Our target is a GST C-terminal domain-containing protein from Cyanobacteriota, possibly just one domain of it, and our starting design is a nanobody that sits across a mostly helical part of its surface. Every structure and binding effect here is a model prediction, not an experimental finding.

Here is the target: MSNLYEILNKIKEAPGIYLGRPSVSDLFMFLMGYEFARSEMDVDLDEEEELFYDSFQPWLQQRLRVLSVSRWAKLIMLSCHDEKAGFDKFFFLLDEFRQQARQQVA

And here is the starting nanobody: QWQLVESGGGLVQAGGSLRLSCTASGFTISKYRMGWYRQTAGNEREWVALINAFGFKLYADSVKGRFTISRDNAKNTVYLQMNSLKPEDTAVYYCTAIRFKGGFIDPEEYWGQGTPVTVSS

The two are predicted to dock like this:
């Protein structure tokens, strides 16, 4: 299991500890900071991490049928009434993306 | 000097096929997400297809089942096989290469100059 998905599982189970609340917008900012720190420490990304960073955004734009180039947290919030709903929807969409990617690459 | 050069465009009748090629020079594509966009006069560029460094492929709904993206890292080239072409596919087709290192921070991105495709009815 990649380091990215290990931390995402922890956040999913206990968003209060890591984010203060279940929020897709706060998750996005958390992942920006996490990724910045790893880049500064020259940490190598594994295949699943690279796949997420290079392909989740364009996959999501097609999946949601949106023309906007806004980053994925804002795209998800377009169809959600609050940040918790967005948080739950992110993990649902992430699972869908990962299943499709495994079927193609495996 | 980095460069992406598209080729293979031209005039074809509806129902026909074309194969677009895009060859990189000045860098190797092996670590890049490669892709194709298209643009008609007066419209925004429309994404068509992508293939990442690990072989994950994604297609716009309008071309699924008709277009196939592939890469040959040894030739530093990406291809778009376009079958069952329709007049709506008429556009200038652009090749792209993008590499995320560090995710959300300032990806390295290259664009080709485009190759025109005309599909007559």
């Amino acid at each position: 299991m990649s380091n990215l998905y290990e931390i995402l599982n922890k956040i999913k189970e206990a968003p209060g500890i890591y984010l203060g609340r279940p929020s897709v917008s706060d998750l996005f900012m958390f992942l920006m900071g996490y990724e910045f720190a790893r880049s500064e420490m020259d940490v190598d990304l594994d295949e699943e991490e690279e796949l997420f960073y290079d392909s989740f955004q364009p996959w999501l734009q097609q999946r949601l049928r949106v023309l906007s180039v806004s980053r994925w947290a804002k795209l998800i919030m377009l169809s959600c009434h609050d940040e918790k709903a967005g948080f739950d929807k992110f993990f649902f969409l992430l699972d869908e993306f990962r299943q499709q990617a495994r079927q193609q690459v495996a | 000097q980095w460069q992406l050069v598209e080729s293979g465009g031209g005039l074809v009748q509806a129902g026909g096929s074309l194969r677009l090629s895009c060859t990189a020079s000045g860098f190797t594509i092996s670590k890049y997400r490669m892709g194709w966009y298209r643009q008609t006069a007066g419209n925004e560029r429309e994404w068509v297809a992508l293939i990442n460094a690990f072989g994950f492929k994604l297609y716009a709904d309008s071309v699924k089942g008709r277009f196939t993206i592939s890469r040959d890292n040894a030739k530093n080239t990406v291809y778009l096989q376009m079958n069952s072409l329709k007049p709506e596919d008429t556009a200038v087709y652009y090749c792209t290469a993008i590499r995320f290192k560090g995710g959300f921070i300032d990806p390295e991105e290259y664009w080709g100059q485009g190759t025109p495709v005309t599909v007559s009815s």

We number residues sequentially along each chain, without an antibody numbering scheme.

Let's begin with the nanobody's CDR2 loop. Its Phe56 nestles among target Leu51, Ser55, Phe97, Ala101 and Gln104, while its Phe54 lies against target Glu47 and Glu50. Binder Leu50 and Leu58 meet target Pro58, and the backbones of binder Lys57 and Tyr59 hydrogen-bond to target Gln104 and Gln62, respectively.

All three loops converge on target Asp54, through Arg33 in CDR1, Asn52 in CDR2 and Phe100 in CDR3. Further along CDR3, Phe104 touches target Met32, Arg71 and Trp72, and Ile105 touches target Phe36. The framework joins in through Trp47 and Asp61. This design is our current lead until a variant outperforms it.

## Variant 1: positions 33 and 58

We begin with p.Arg33Lys + p.Leu58Ile, a pair predicted to destabilize the complex. In the current lead, Arg33 rests against target Asp54 and hydrogen-bonds to its backbone, while Leu58 covers target Pro58, Trp59 and Gln62. Both swaps look conservative, but lysine lacks arginine's flat guanidinium group, and isoleucine branches closer to the backbone. The variant has no reliable pose, and we cannot blame either swap individually.

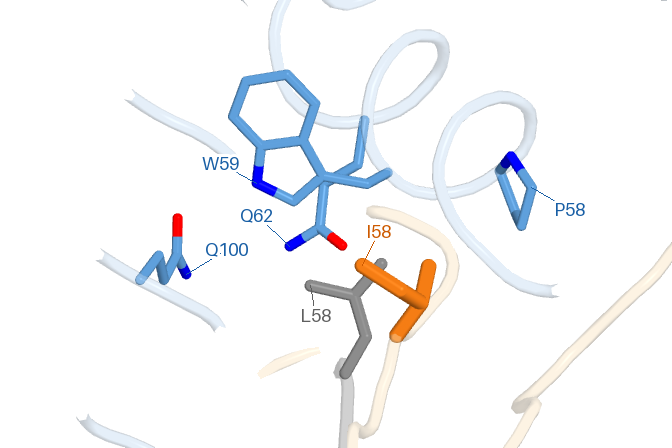
The p.Leu58Ile swap, with the old side chain gray, the new one orange, and target Pro58, Trp59, Gln62 and Gln100 blue. In every panel, a dashed line is a polar contact in that particular model; only those that persist from model to model count as bonds in the text.

## Variant 2: position 56

The single swap p.Phe56Tyr is also predicted to destabilize the complex. It adds a hydroxyl to the CDR2 ring lying among target Leu51, Phe97 and Ala101. The nanobody can no longer be placed with confidence, so the contacts do not explain why such a small addition hurts here.

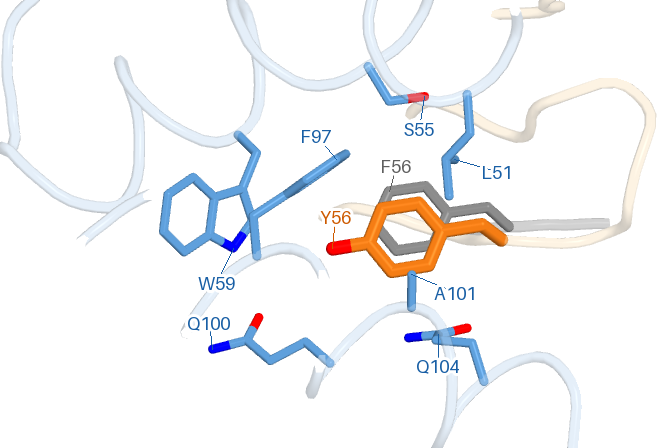
The p.Phe56Tyr swap among target Leu51, Phe97, Gln100 and Ala101.

## Variant 3: position 58

With p.Leu58His, the prediction is a destabilized complex. A hydrophobic CDR2 side chain facing target Pro58 and Trp59 becomes a polar ring. We have no trustworthy new pose, but a reasonable inference is that this nonpolar surface prefers leucine's shape and chemistry.

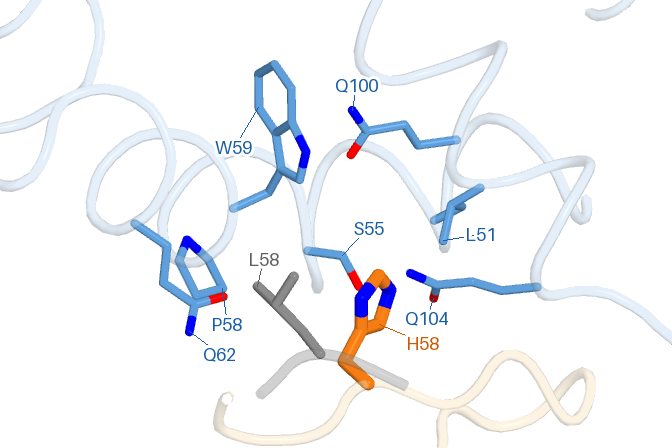
The p.Leu58His swap beside target Pro58, Trp59 and Gln62.

## Variant 4: position 56

Next comes p.Phe56Leu, which is predicted to destabilize the complex. Leucine stays hydrophobic but gives up the broad ring that spans target Leu51 and Phe97. Its placement is uncertain, though the result suggests that hydrophobicity alone is not enough.

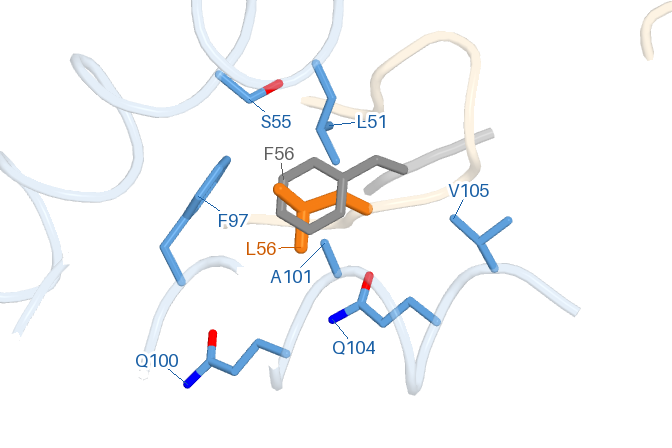
The p.Phe56Leu swap with target Leu51, Phe97 and Ala101.

## Variant 5: position 33

Reversing a CDR1 charge with p.Arg33Glu is predicted to destabilize the complex. Arginine donates a hydrogen bond to the backbone of target Asp54; glutamate cannot, and it brings negative charge toward an acidic residue. That is a plausible explanation, although there is no dependable pose to check it against.

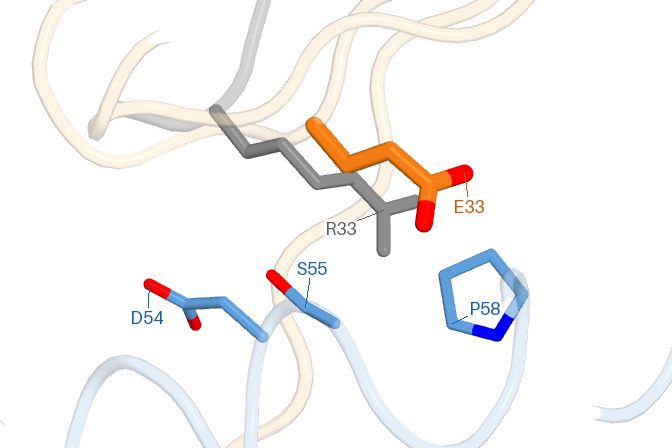
The p.Arg33Glu swap near target Asp54, Ser55 and Pro58.

## Variant 6: position 52

Back in CDR2, p.Asn52His is predicted to destabilize the complex. The original asparagine hydrogen-bonds to target Asp54. Histidine can donate hydrogen bonds too, but its larger ring may not offer the same geometry. Where it would sit remains unresolved.

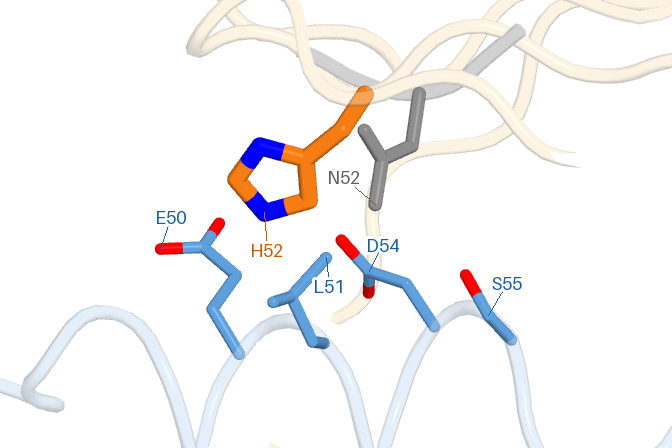
The p.Asn52His swap near target Glu50, Leu51, Asp54 and Ser55.

## Variant 7: position 56

For p.Phe56Ser, we get a predicted destabilization. Serine is small and polar, so it probably leaves bare much of the surface that phenylalanine covers around target Leu51, Phe97 and Ala101. No convincing arrangement of the two proteins emerges.

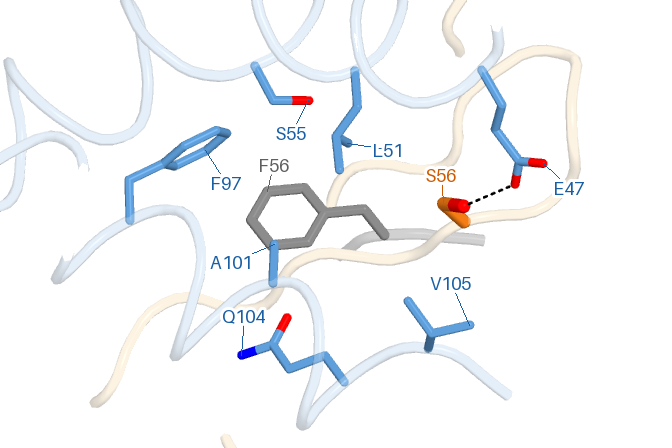
The p.Phe56Ser swap with target Leu51, Ser55, Phe97 and Ala101.

## Variant 8: position 52

Lengthening a side chain with p.Asn52Gln is predicted to destabilize the complex. Glutamine keeps the amide that asparagine offers to target Asp54, but carries it one carbon further out. With the pose in doubt, we can only infer that reach matters as well as chemistry.

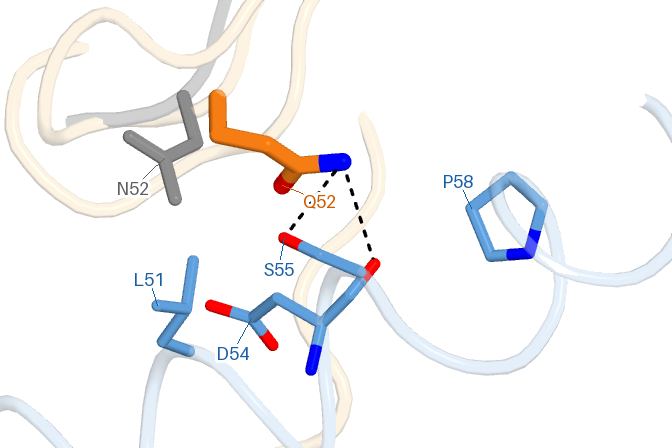
The p.Asn52Gln swap beside target Asp54, Ser55 and Pro58.

## Variant 9: position 56

Now take p.Phe56Met, likewise predicted to destabilize the complex. Methionine is large and nonpolar, but flexible, and it yields no secure pose. Together with leucine and serine, it suggests that the patch around target Leu51 and Phe97 prefers a rigid, flat ring. The starting design remains the current lead.

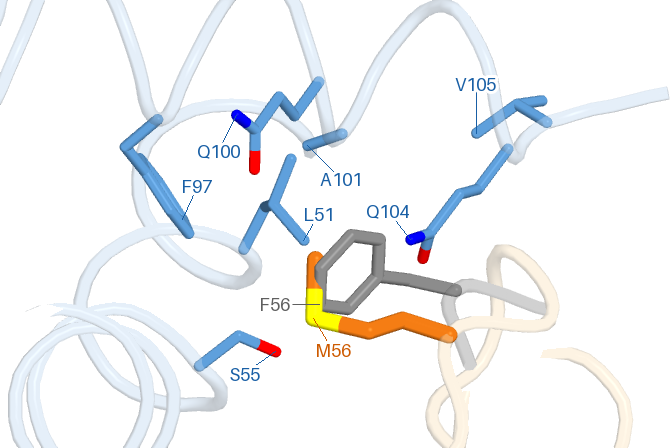
The p.Phe56Met swap among target Leu51, Phe97, Ala101 and Gln104.

## Variant 10: position 102

In CDR3, p.Gly102His is predicted to stabilize the complex greatly. Glycine only grazes target Glu35 and Ser39, whereas histidine lies against Ser39 and hydrogen-bonds to it. The gain plausibly comes from putting a polar side chain on almost unused surface.

Some contacts disappear elsewhere: binder Trp47 leaves target Gln62, binder Asp61 loses its salt bridge to target Arg65, and binder Gly103 loses its backbone hydrogen bond to target Glu35. Even so, this becomes the current lead, and we carry His102 forward.

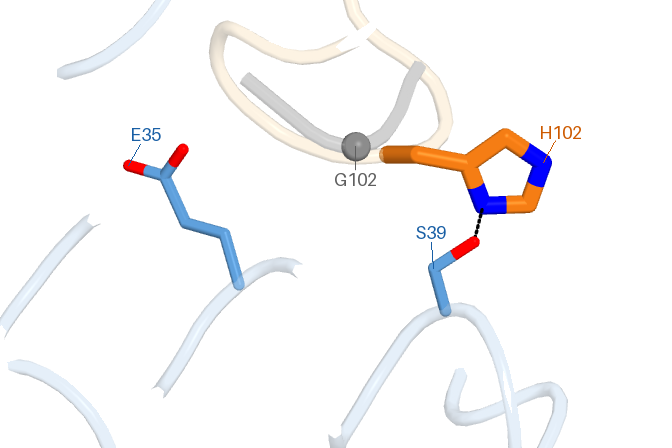
The p.Gly102His swap beside target Glu35 and Ser39.

## Variant 11: positions 56 and 104

Together, p.Phe56Tyr + p.Phe104Ile are predicted to destabilize the complex severely. In the current lead, Phe104 in CDR3 contacts target Met32, Glu35, Phe52, Tyr53 and Trp72, an aromatic-rich patch that isoleucine may cover poorly. But tyrosine at binder position 56 is already unfavorable in the starting design, and this pair gives no reliable pose, so we cannot divide the blame.

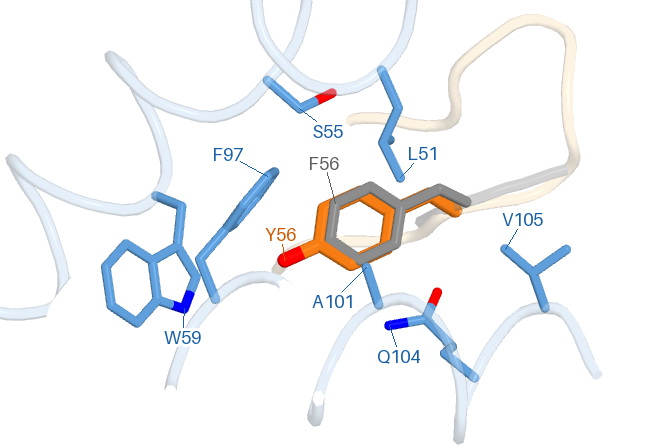
The p.Phe56Tyr swap with target Leu51, Trp59, Phe97 and Gln104.

## Variant 12: position 52

With p.Asn52Val, a large destabilization is predicted. Valine cannot make asparagine's hydrogen bond to target Asp54, and it settles against target Ser55 and Pro58 instead. The interface rearranges: binder Phe56 loses target Leu51 and Ser55, and binder Phe54 trades target Glu50 for Leu51. New contacts, including a salt bridge from binder Arg99 to target Glu50, apparently fail to compensate.

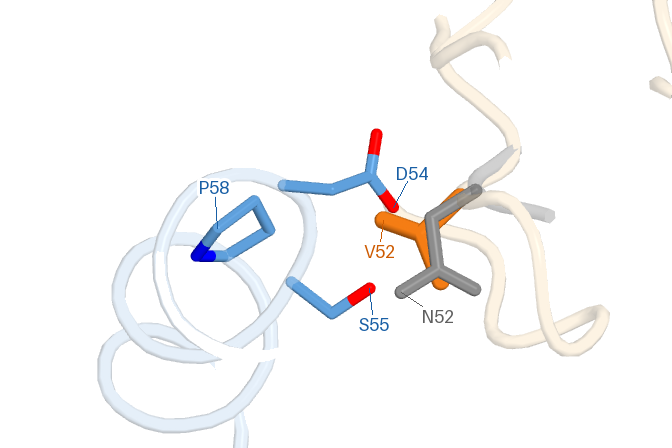
The p.Asn52Val swap near target Asp54, Ser55 and Pro58, with the old binder laid onto the new pose.

## Variant 13: positions 56 and 100

The combination p.Phe56Leu + p.Phe100Tyr is predicted to destabilize the complex sharply. It removes the CDR2 ring facing target Leu51 and Phe97, and adds a hydroxyl to the CDR3 ring facing target Tyr53 and Asp54. The new arrangement is uncertain. Leucine is a suspect, given variant 4, but we learn nothing separate about binder Tyr100.

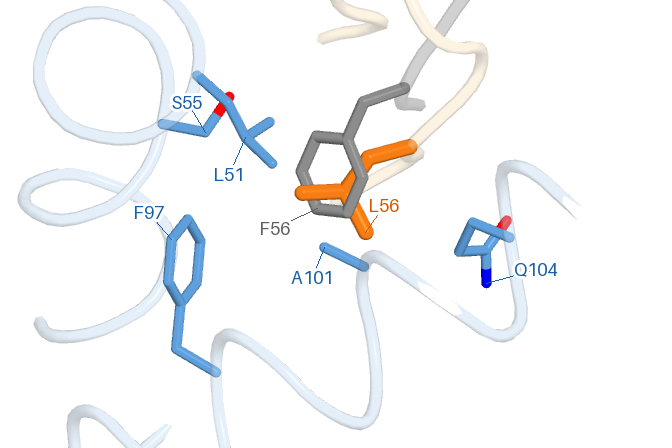
The p.Phe56Leu swap among target Leu51, Ser55, Phe97, Ala101 and Gln104.

## Variant 14: position 57

The CDR2 swap p.Lys57Arg is predicted to leave stability essentially unchanged. Either residue hydrogen-bonds to target Gln104 through its own backbone, which probably explains why exchanging these side chains matters so little. The current lead keeps its lysine.

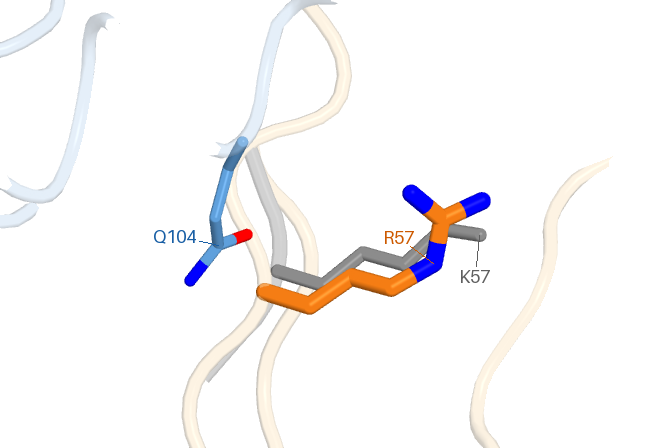
The p.Lys57Arg swap next to target Gln104.

## Variant 15: positions 50 and 102

Pairing p.Leu50Val + p.His102Phe is predicted to destabilize the complex strongly. Valine shortens the CDR2 side chain that reaches target Pro58, and phenylalanine lacks the ring nitrogens that let histidine hydrogen-bond to target Ser39. Either loss could matter, but we have neither a credible pose nor the single swaps to tell us which.

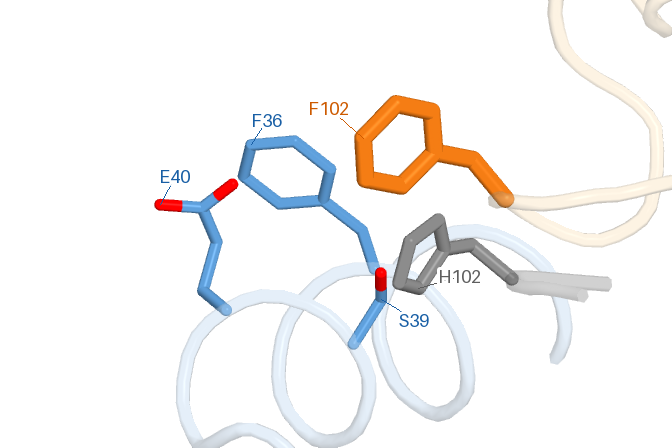
The p.His102Phe swap near target Phe36, Ser39 and Glu40.

## Variant 16: position 54

Next is p.Phe54His, which is predicted to stabilize the complex. This CDR2 phenylalanine lies against target Glu47 and Glu50, a nonpolar ring in acidic surroundings. Histidine keeps the contact with Glu47 and hydrogen-bonds to Glu50, which looks like a better chemical match.

Elsewhere, binder Trp47 gains contact with target Pro58 and Gln62, and binder His102 gains a hydrogen bond to target Asp42, while binder Asp61 loses one to target Gln62. The current lead now carries His54 and His102.

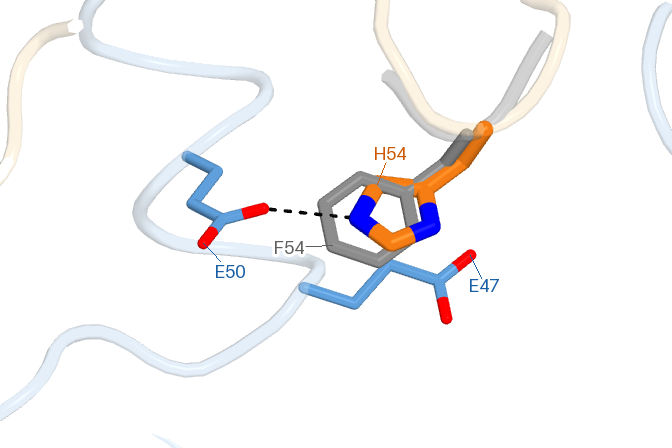
The p.Phe54His swap beside target Glu47 and Glu50.

## Variant 17: positions 57 and 104

For p.Lys57Ile + p.Phe104Tyr, the prediction is a stabilized complex. Isoleucine preserves the backbone hydrogen bond to target Gln104. Tyrosine stays against target Tyr53 and Trp72, gives up phenylalanine's contacts with target Phe52 and Arg71, and makes a backbone hydrogen bond to target Glu35. Binder His102 also reaches target Arg38.

Notice that the tyrosine's bond does not use its new hydroxyl. We cannot credit either swap alone, and both enter the current lead.

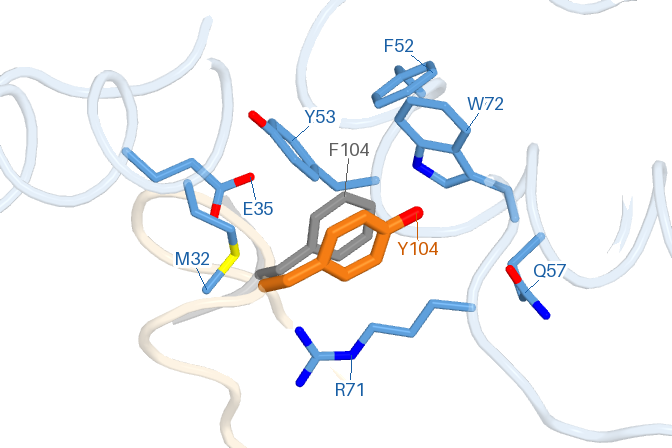
The p.Phe104Tyr swap among target Glu35, Phe52, Tyr53, Arg71 and Trp72.

## Variant 18: position 56

We return to p.Phe56Tyr, and in this background it is predicted to leave stability about the same. Tyrosine retains phenylalanine's contacts, reaches target Gln100 and Val105, and hydrogen-bonds to Gln100. Binder Asp61 also engages target Gln62.

Those extra contacts bring no clear predicted benefit, so the current lead keeps Phe56. Compare variant 2: the same swap fares differently there, perhaps because the rest of the interface is less firmly anchored.

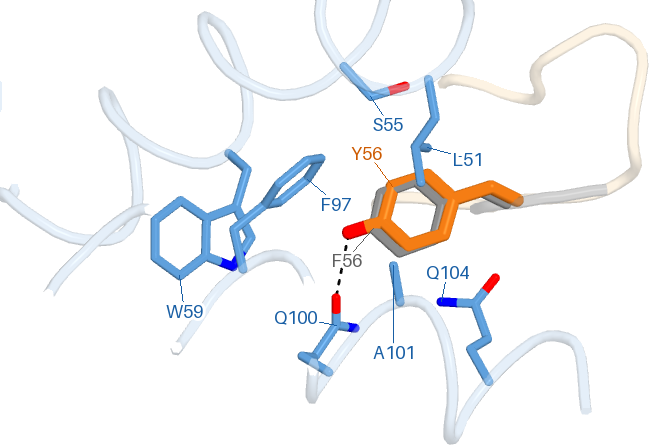
The p.Phe56Tyr swap with target Leu51, Phe97, Gln100 and Gln104.

## Variant 19: positions 100 and 106

In CDR3, p.Phe100Met + p.Asp106His is predicted to be roughly neutral for the complex. Methionine takes over phenylalanine's contacts with target Tyr53 and Asp54. Binder Asp106 only brushes target Ser39, and its replacement finds no consistent partner. Binder His102 lets go of target Arg38 and Asp42, while binder Asp61 and Tyr104 gain target Gln62 and Phe28, respectively. These changes may offset one another, and neither swap is kept.

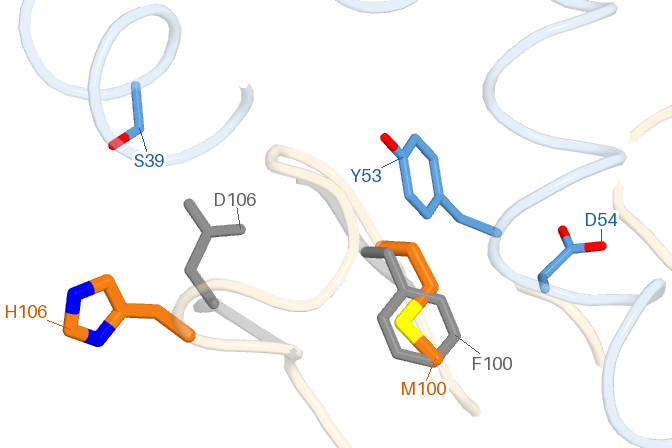
The p.Phe100Met + p.Asp106His swaps near target Ser39, Tyr53 and Asp54.

## What this target wants

The best design overall is variant 17, carrying p.Phe54His + p.Lys57Ile + p.Gly102His + p.Phe104Tyr. Together these swaps are predicted to stabilize the complex greatly relative to the start, and the interface is modelled with confidence.

Here is its sequence: QWQLVESGGGLVQAGGSLRLSCTASGFTISKYRMGWYRQTAGNEREWVALINAHGFILYADSVKGRFTISRDNAKNTVYLQMNSLKPEDTAVYYCTAIRFKHGYIDPEEYWGQGTPVTVSS

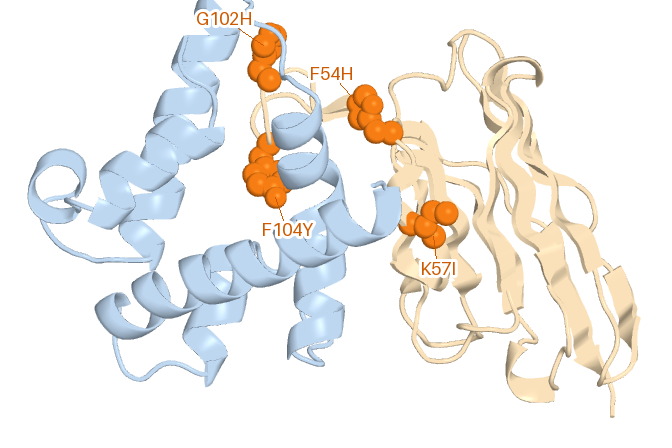
The whole final complex, with the target pale blue, the binder pale orange, and side chains that differ from the start as orange spheres.

So what do the predictions favor? On the target's hydrophobic patches, they favor well-fitted rings and nonpolar side chains. Binder position 56 wants phenylalanine against target Leu51, Phe97 and Ala101, with tyrosine tolerated in the best design. Leucine at binder position 58 suits target Pro58 and Trp59. An aromatic ring at binder position 104 appears to suit target Tyr53 and Trp72, though that evidence comes from paired swaps.

On the acidic and polar patches, the predictions favor well-placed hydrogen-bond donors. Keep binder Arg33 and Asn52 on target Asp54, place histidine at binder position 54 for target Glu50, and place another at 102, the largest single gain, for target Ser39 and Asp42. There appears to be more freedom at binder position 57, which bonds through its backbone, and at 100 and 106, which tolerate a joint swap.

Finally, the predictions argue against reversing the binder's charge at 33, putting histidine at 58, removing the ring at 56, or replacing the short amide at 52 with something longer, bulkier or nonpolar.